Q: How can a small helical binder cover a site that mixes greasy side chains, charged groups and exposed backbone needing hydrogen-bond partners? The target is an Lrp/AsnC family transcriptional regulator from Actinomycetota.

Target sequence: MITALVFIDADVALIPEVAEQIAALDGVTEVYSVTGRIDLIAVVRVRDHDAVAEVVTLRLNKVPGVKSTETHIAFRAYSSHDLEAAFSLGG

Starting binder, 90 residues: GLSYERLSPAEREEYERLEARVYDEHRGEFAAAIADDRREFLRAYRRASPGDRERLERDFEAERLVAFVRFLLRFGGPAMRKFVHKKPGS

Computed backbone of the complex, before any changes:
């Protein structure tokens, strides 16, 4: 199993409808809406990279109101290690 | 949810204060949540060709953002859910 993170630019008027339709797709485990950062983020969990491309190209990109997508492959699971150094965190 | 740019000035201030407070109160939990991914990113980044480094940076930044959204939902309480929300898959 792999996890992909799909960043979605959508028609603002349709964001709630787009989120519902994307959340209903097979392989999509979560959809986030984040004020001011990205319209939507879909978390996709599937067997392999070909399945990621299939979900995005055949399903997600075709939802009415989706304008563009950008797909990233998640690294590894989180742990309890403390990190502050390489990236500036807001606050 | 509403985009940051479409919020009133008062709503923007409210969100920024909530985000900062959650981060200040729980920064150790956020650091812990991304620690393994950050370590693997740094290992990959040090060994990567220059062409691969940009992709690695974008992928880790995307993963960090999702971790931060999960963190805000976990620690931000009901007030945060006005600004950030999750819709579970079917």
């Amino acid at each position: 199993m792999i996890t992909a993170l799909v960043f979605i630019d959508a028609d603002v008027a349709l964001i709630p409808e787009v989120a519902e339709q994307i959340a209903a797709l097979d392989g999509v485990t979560e959809v986030y809406s984040v004020t001011g950062r990205i319209d939507l983020i879909a978390v996709v969990r599937v067997r392999d990279h070909d399945a990621v491309a299939e979900v995005v190209t055949l399903r997600l990109n075709k939802v009415p109101g989706v304008k563009s997508t950008e797909t990233h492959i998640a690294f590894r699971a989180y742990s309890s290690h403390d990190l502050e150094a390489a990236f500036s965190l807001g606050g | 949810g509403l985009s940051y740019e479409r919020l009133s000035p008062a709503e923007r201030e409210e969100y920024e204060r909530l985000e900062a407070r959650v981060y200040d109160e729980h920064r150790g939990e956020f650091a812990a949540a991304i620690a393994d991914d950050r370590r693997e990113f740094l290992r990959a980044y040090r060994r990567a060709s220059p062409g691969d480094r940009e992709r690695l940076e974008r992928d880790f930044e995307a993963e960090r953002l999702v971790a931060f959204v999960r963190f805000l939902l976990r620690f931000g309480g009901p007030a945060m859910r006005k600004f950030v929300h999750k819709k579970p898959g079917s």

A: It has to bury nonpolar surface without stranding polar groups away from water. All structures and binding effects discussed here are computed, not measured.

Q: What does D37A, in the binder's second helix, do?

A: It scores far above the start and becomes the incumbent, the design that further mutations build on. Asp37 lies against the target's Phe75, Arg76 and Tyr78 and hydrogen-bonds to the Arg76 backbone. Alanine only grazes Phe75 and Arg76, and the binder shifts. Since contacts shrink here, the gain may come from that repositioning or from no longer partly burying a charge.

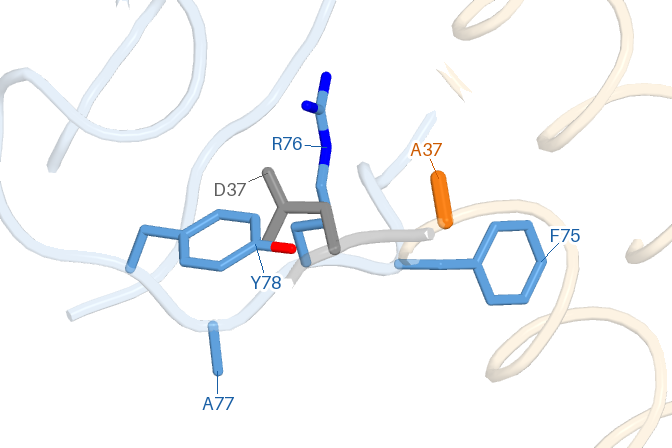
D37A beside target Phe75, Arg76 and Tyr78, with the old side chain gray, the new one orange and target residues blue. Each close-up shows one of several predicted models, with close polar atoms joined by dashes; a bond that most other predictions lack is treated as absent in the text.

Q: And R58T, in the third helix?

A: The calculation favors it, so it is carried forward. Arginine and threonine both just brush the target's His72, which leaves the improvement unexplained.

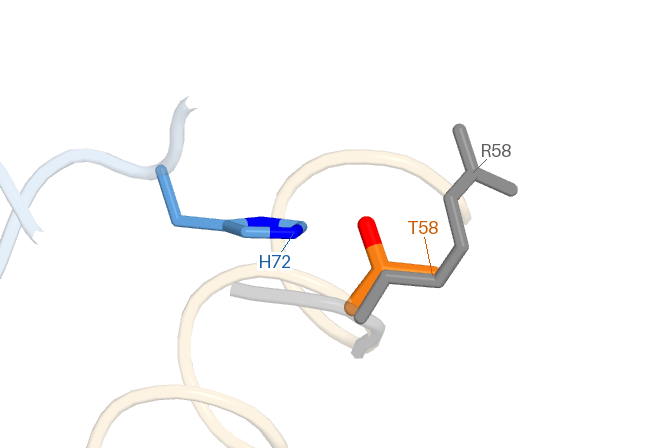
R58T near target His72.

Q: How about E63T in the same helix?

A: It scores level with the incumbent, which stays. Glu63 rests on the target's Leu5, Ala74 and Phe75 and hydrogen-bonds to the backbone of Phe75 and Arg76. Threonine keeps the Phe75 bond and meets target Tyr78, which may be enough to compensate.

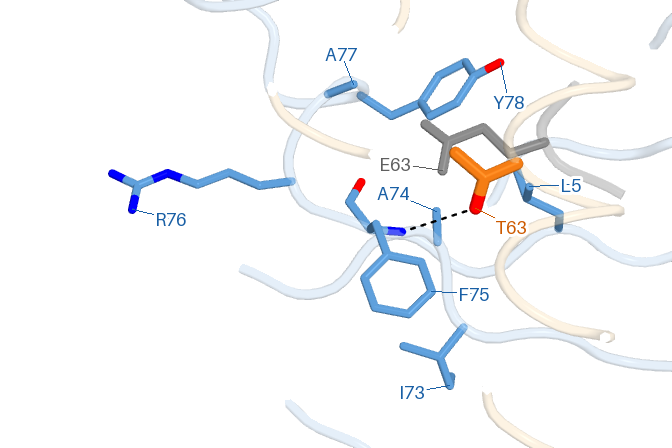
E63T among target Leu5, Phe75, Arg76 and Tyr78.

Q: What happens with S3N, in the first helix?

A: This variant scores below the incumbent. Ser3 bonds through its backbone to the target's Thr35, whereas asparagine bonds to target Asp39. The binder's Tyr4 also leaves target Ile15 and Pro16 for Thr35, so the new bond may not repay the disturbed packing.

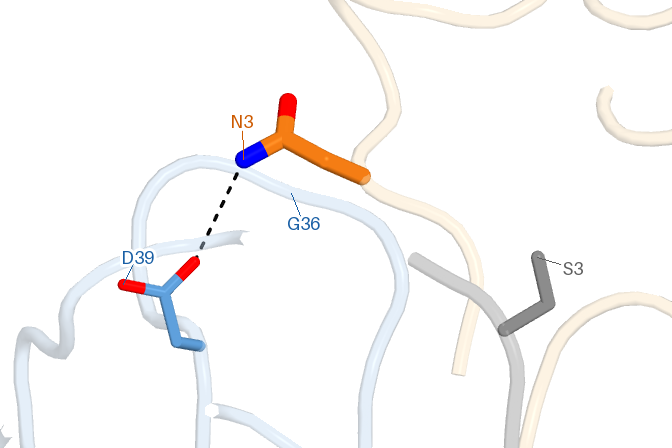
S3N near target Gly36 and Asp39, with the old binder overlaid on the new pose.

Q: What about F41I, in the second helix?

A: It is disfavored. Isoleucine keeps the contact with target Phe75 and adds target Phe87, but the binder moves and its Tyr4 loses target Ile15 and Pro16. The cost may therefore lie away from the mutation.

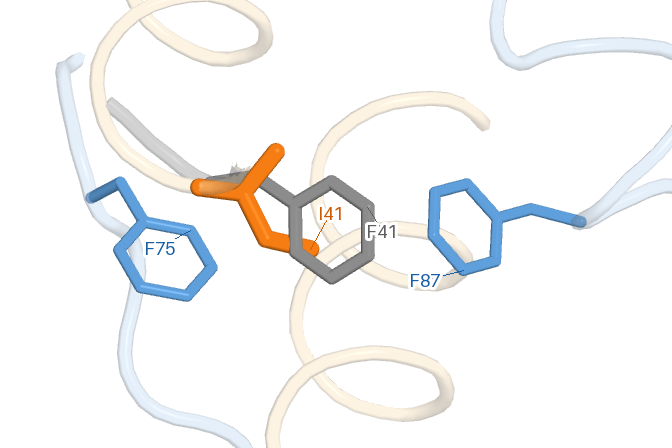
F41I beside target Phe75 and Phe87, with the old binder overlaid on the new pose.

Q: Suppose E40W, E63D, V69W and P88Y come together?

A: They score far below the incumbent, and no reliable bound arrangement emerges. Aspartate may be too short for Glu63's bonds to the target backbone, and tryptophan may be too large where Val69 meets target Tyr32 and Val34. No single mutation can be blamed.

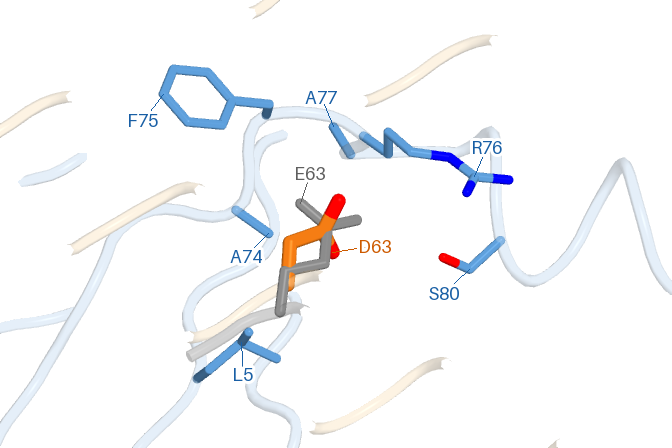
E63D near target Leu5, Ala74, Phe75 and Arg76.

Q: And E16W, L65M, V66I and K87M?

A: The calculation strongly disfavors the set. Trp16 finds no lasting partner, Met65 trades target Ile38 for Ile41, Ile66 trades target Phe7 for Tyr32, and Met87 keeps the backbone pairing with target Val31. The binder shifts, suggesting that larger nonpolar groups can upset the fit even on a greasy surface.

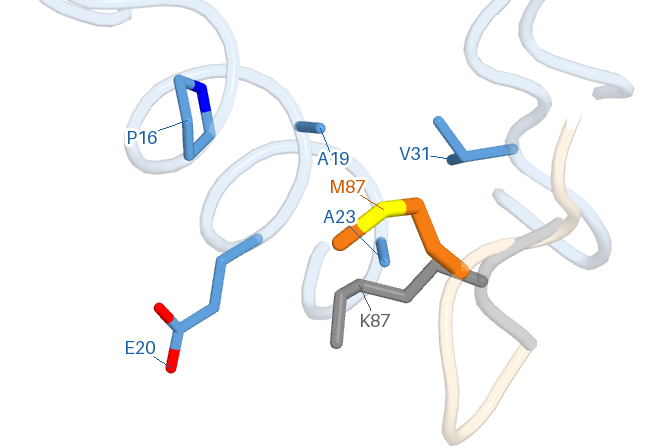
K87M among target Ala19, Glu20, Ala23 and Val31.

Q: What does K87V do alone, in the binder's tail?

A: It scores about the same and is not kept. Valine sits against target Ala19 and Val31 instead of Glu20 and Ala23. The backbone bond to Val31 survives, which may be why the exchange is tolerated.

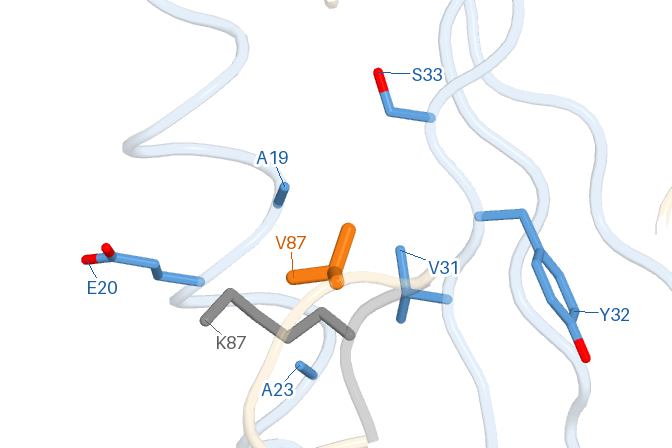
K87V among target Ala19, Glu20, Ala23 and Val31.

Q: How does L56P fare?

A: It scores far below the incumbent. Leu56 lies against target Phe75, and with proline the binder cannot be placed with confidence. Proline lacks the amide hydrogen that helices use, so it probably distorts the third helix.

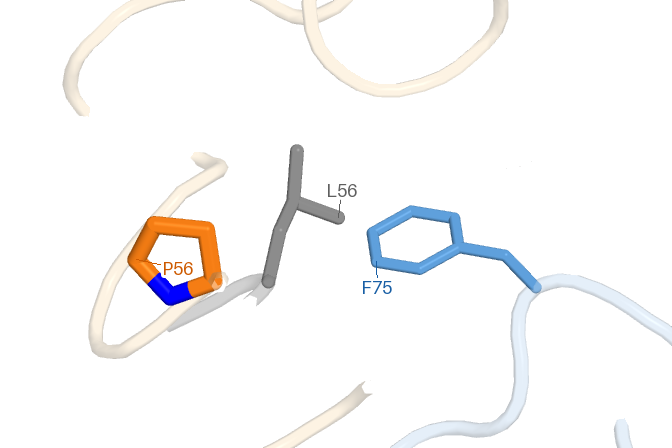
L56P beside target Phe75.

Q: And E63K?

A: It is heavily disfavored, with no dependable model of the complex. Glutamate can accept hydrogen bonds from the target backbone at Phe75 and Arg76. Lysine's positively charged tip cannot, a plausible reason for the drop.

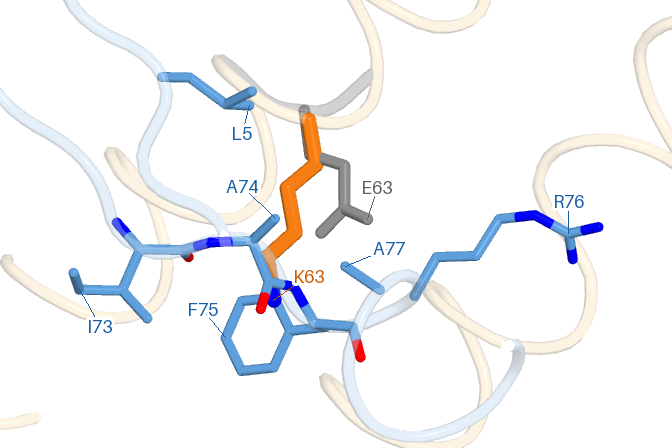
E63K, superimposed on the earlier pose, near target Leu5, Phe75 and Arg76.

Q: What of S3Y, E40L, F41V and A62M?

A: This variant scores far below the incumbent, and its placement is uncertain. In the incumbent, Ser3 bonds to target Thr35, Glu40 and Phe41 touch target Phe75, and Ala62 nestles against target Phe7 and His72. Methionine might crowd those last two rings, but the effects cannot be separated.

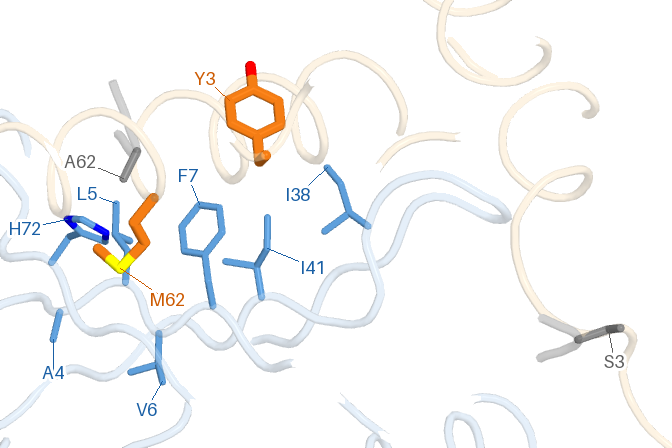
A62M and S3Y, superimposed on the earlier pose, with target Phe7, Ile38, Ile41 and His72.

Q: How does E63L compare?

A: Leucine scores below glutamate. It contacts target Ala74, Phe75 and Tyr78, but its side chain cannot hydrogen-bond. Since threonine keeps a bond and holds level, this stretch of target backbone seems to prefer an oxygen-bearing partner.

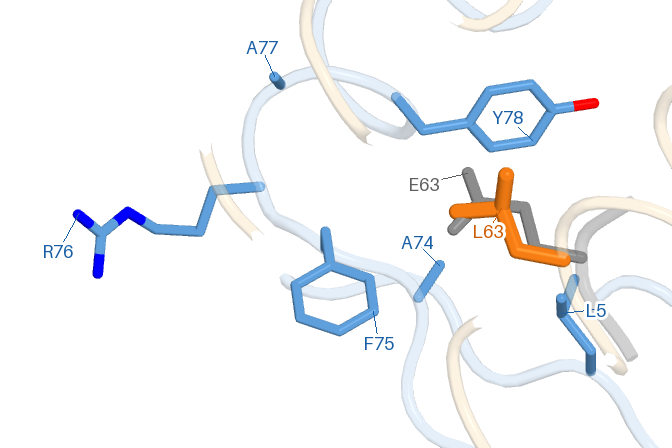
E63L among target Ala74, Phe75 and Tyr78.

Q: And D59T, a helical turn away?

A: The calculation disfavors it. Asp59 hydrogen-bonds to target His72 and leans on both His72 and Phe75; threonine retains only Phe75. The binder's Glu63 also loses its bond to target Arg76, so aspartate may both pair with the histidine and help position the helix.

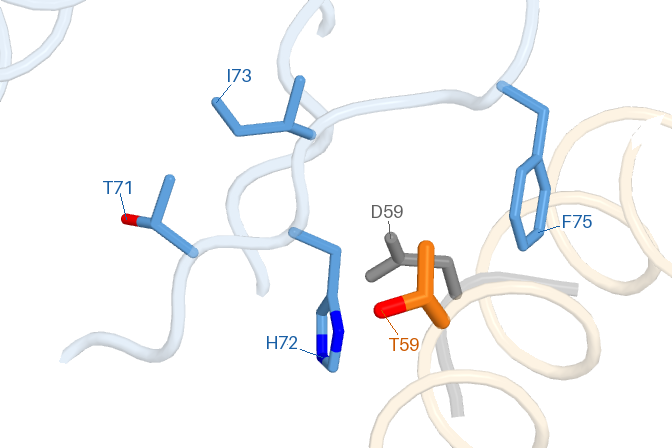
D59T near target His72 and Phe75.

Q: What happens with L2A, S3N, T58R and K87V?

A: The combination scores above the incumbent and replaces it. The binder shifts, and Ala2 meets target Val12 and bonds through its backbone to Asp39, whereas leucine only skims target Pro16 and Ala19. Asn3 bonds to target Ser33 and the backbone of Val34 and Asp39, while the binder's Gly1 pairs with target Gly36 and Arg37. Val87 keeps the bond to target Val31, and the restored Arg58 remains peripheral. S3N alone is disfavored and K87V alone is neutral, so the benefit seems to depend on context, perhaps a smaller neighbor letting asparagine settle in.

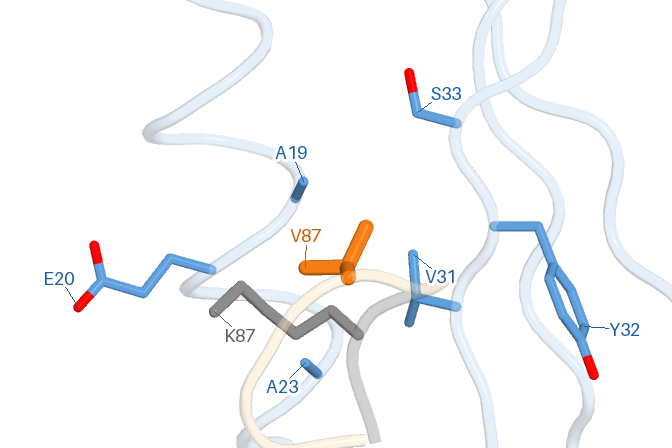
K87V beside target Ala19, Val31 and Tyr32.

Q: From there, what about Y4A, V84Y, K86R and S90F?

A: They are strongly disfavored, leaving no trustworthy pose. Alanine removes the ring lying on target Thr35 and Gly36, while the other mutations enlarge tail residues along the target's Glu30 to Val34. Either end could be responsible.

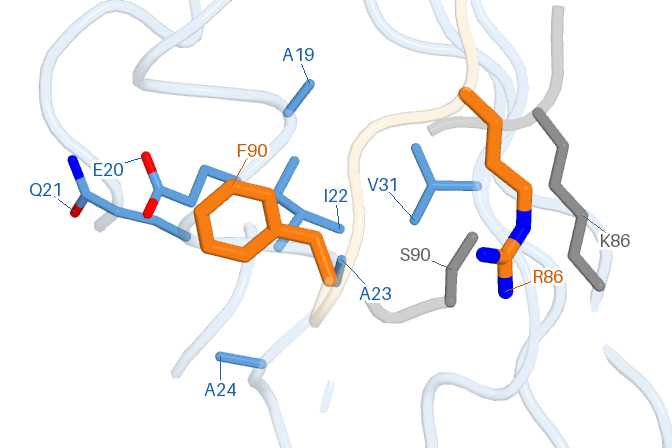
S90F and K86R, superimposed on the earlier pose, with target Glu20, Ala23 and Val31.

Q: And Y4R, L7K, F41V and L73E?

A: The variant roughly ties with the incumbent and is set aside. Each position keeps its target neighbors: Thr35 and Gly36 for Arg4, marginally Thr35 for Lys7, Phe75 for Val41, and Tyr32 for Glu73. In this combination, at least, position 41 does not need a ring.

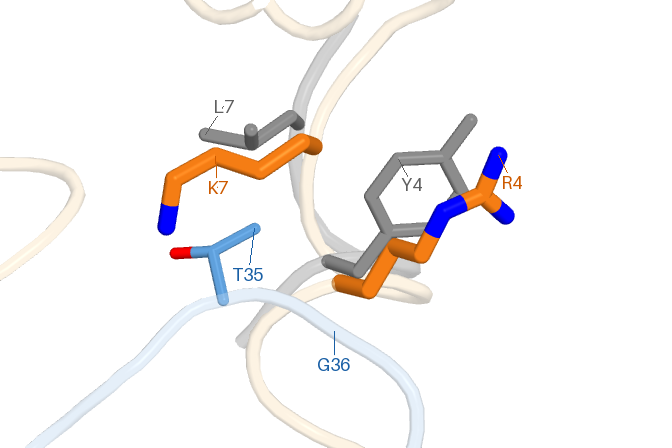
Y4R and L7K near target Thr35 and Gly36.

Q: How do F41I, E63M, L73Q and K86Y fare?

A: Together they score far below the incumbent. Ile41, Gln73 and Tyr86 keep their predecessors' partners, but Met63 gives up the bonds to the target backbone and rests on target Leu5 and Tyr78. That echoes E63L, although F41I is also disfavored alone and may contribute.

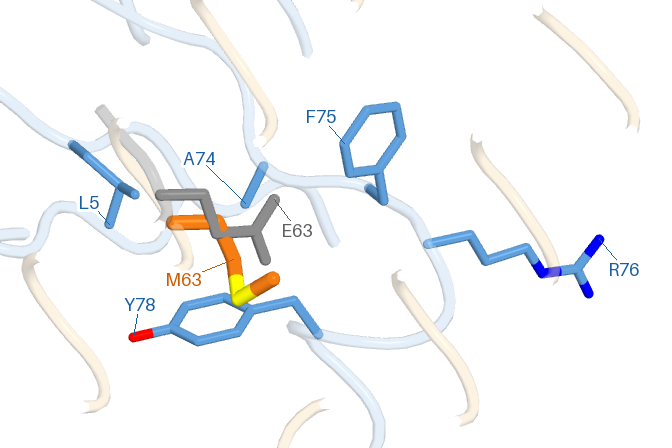
E63M among target Leu5, Phe75, Arg76 and Tyr78.

Q: What does R70Q do, in the third helix?

A: It is neither favored nor disfavored, so arginine stays. Glutamine replaces the salt bridge to target Glu30 with a hydrogen bond, and still touches and bonds to target Tyr32. A neutral polar group apparently suffices.

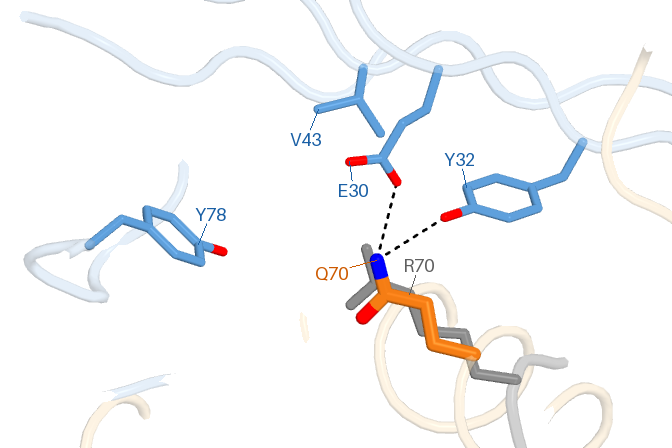
R70Q beside target Glu30 and Tyr32.

Q: And Y15H, F41L, F83S and V87R?

A: This set scores far below the incumbent and gives no credible docking. Beforehand, Tyr15 and Phe83 engage target Thr35, Phe41 meets target Phe75, and Val87 pairs with target Val31. The bonds from positions 83 and 87 use backbone atoms, but the side chains may help hold those in place. The cause is not isolated.

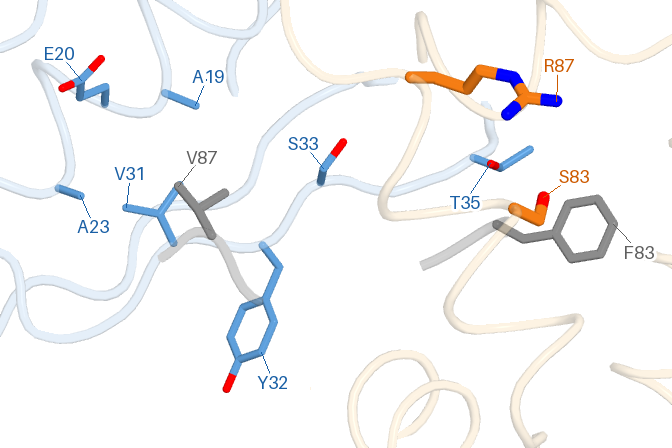
V87R and F83S, superimposed on the earlier pose, with target Ala19, Val31, Tyr32 and Thr35.

Q: Which design ranks highest overall?

A: The one carrying L2A, S3N, D37A and K87V, with position 58 back to arginine. It scores far above the start, and its interface is predicted with confidence.

Its sequence: GANYERLSPAEREEYERLEARVYDEHRGEFAAAIADARREFLRAYRRASPGDRERLERDFEAERLVAFVRFLLRFGGPAMRKFVHKVPGS

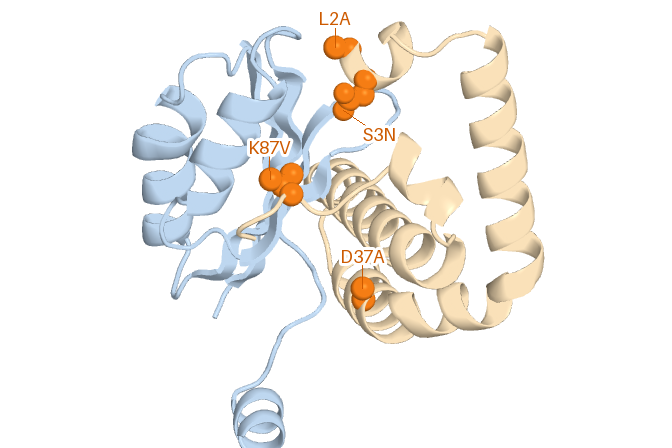
The whole final complex, with the target pale blue, the binder pale orange and side chains that differ from the start as orange spheres.

Q: So what does this target want from a binder?

A: The predictions favor an intact third helix that lays modest nonpolar side chains, Ala62, Leu65, Val66 and Val69, across the target's Leu5, Phe7, Tyr32 and Ile41. Around target Phe75 they favor hydrophobic binder residues at 41, 56 and 60, with alanine over aspartate at 37. Polar partners matter too: Asp59 for target His72, glutamate or threonine at 63 for the target backbone, and arginine or glutamine at 70 for target Glu30. Both ends of the binder bond to target backbone, through Gly1 and Asn3 flanking a small Ala2, and through positions 83, 85 and 87.

They disfavor proline at 56, lysine or leucine at 63, threonine at 59, isoleucine at 41, and Asn3 introduced alone. Combinations that add bulk along the third helix or the tail also fare poorly, though the individual causes remain uncertain.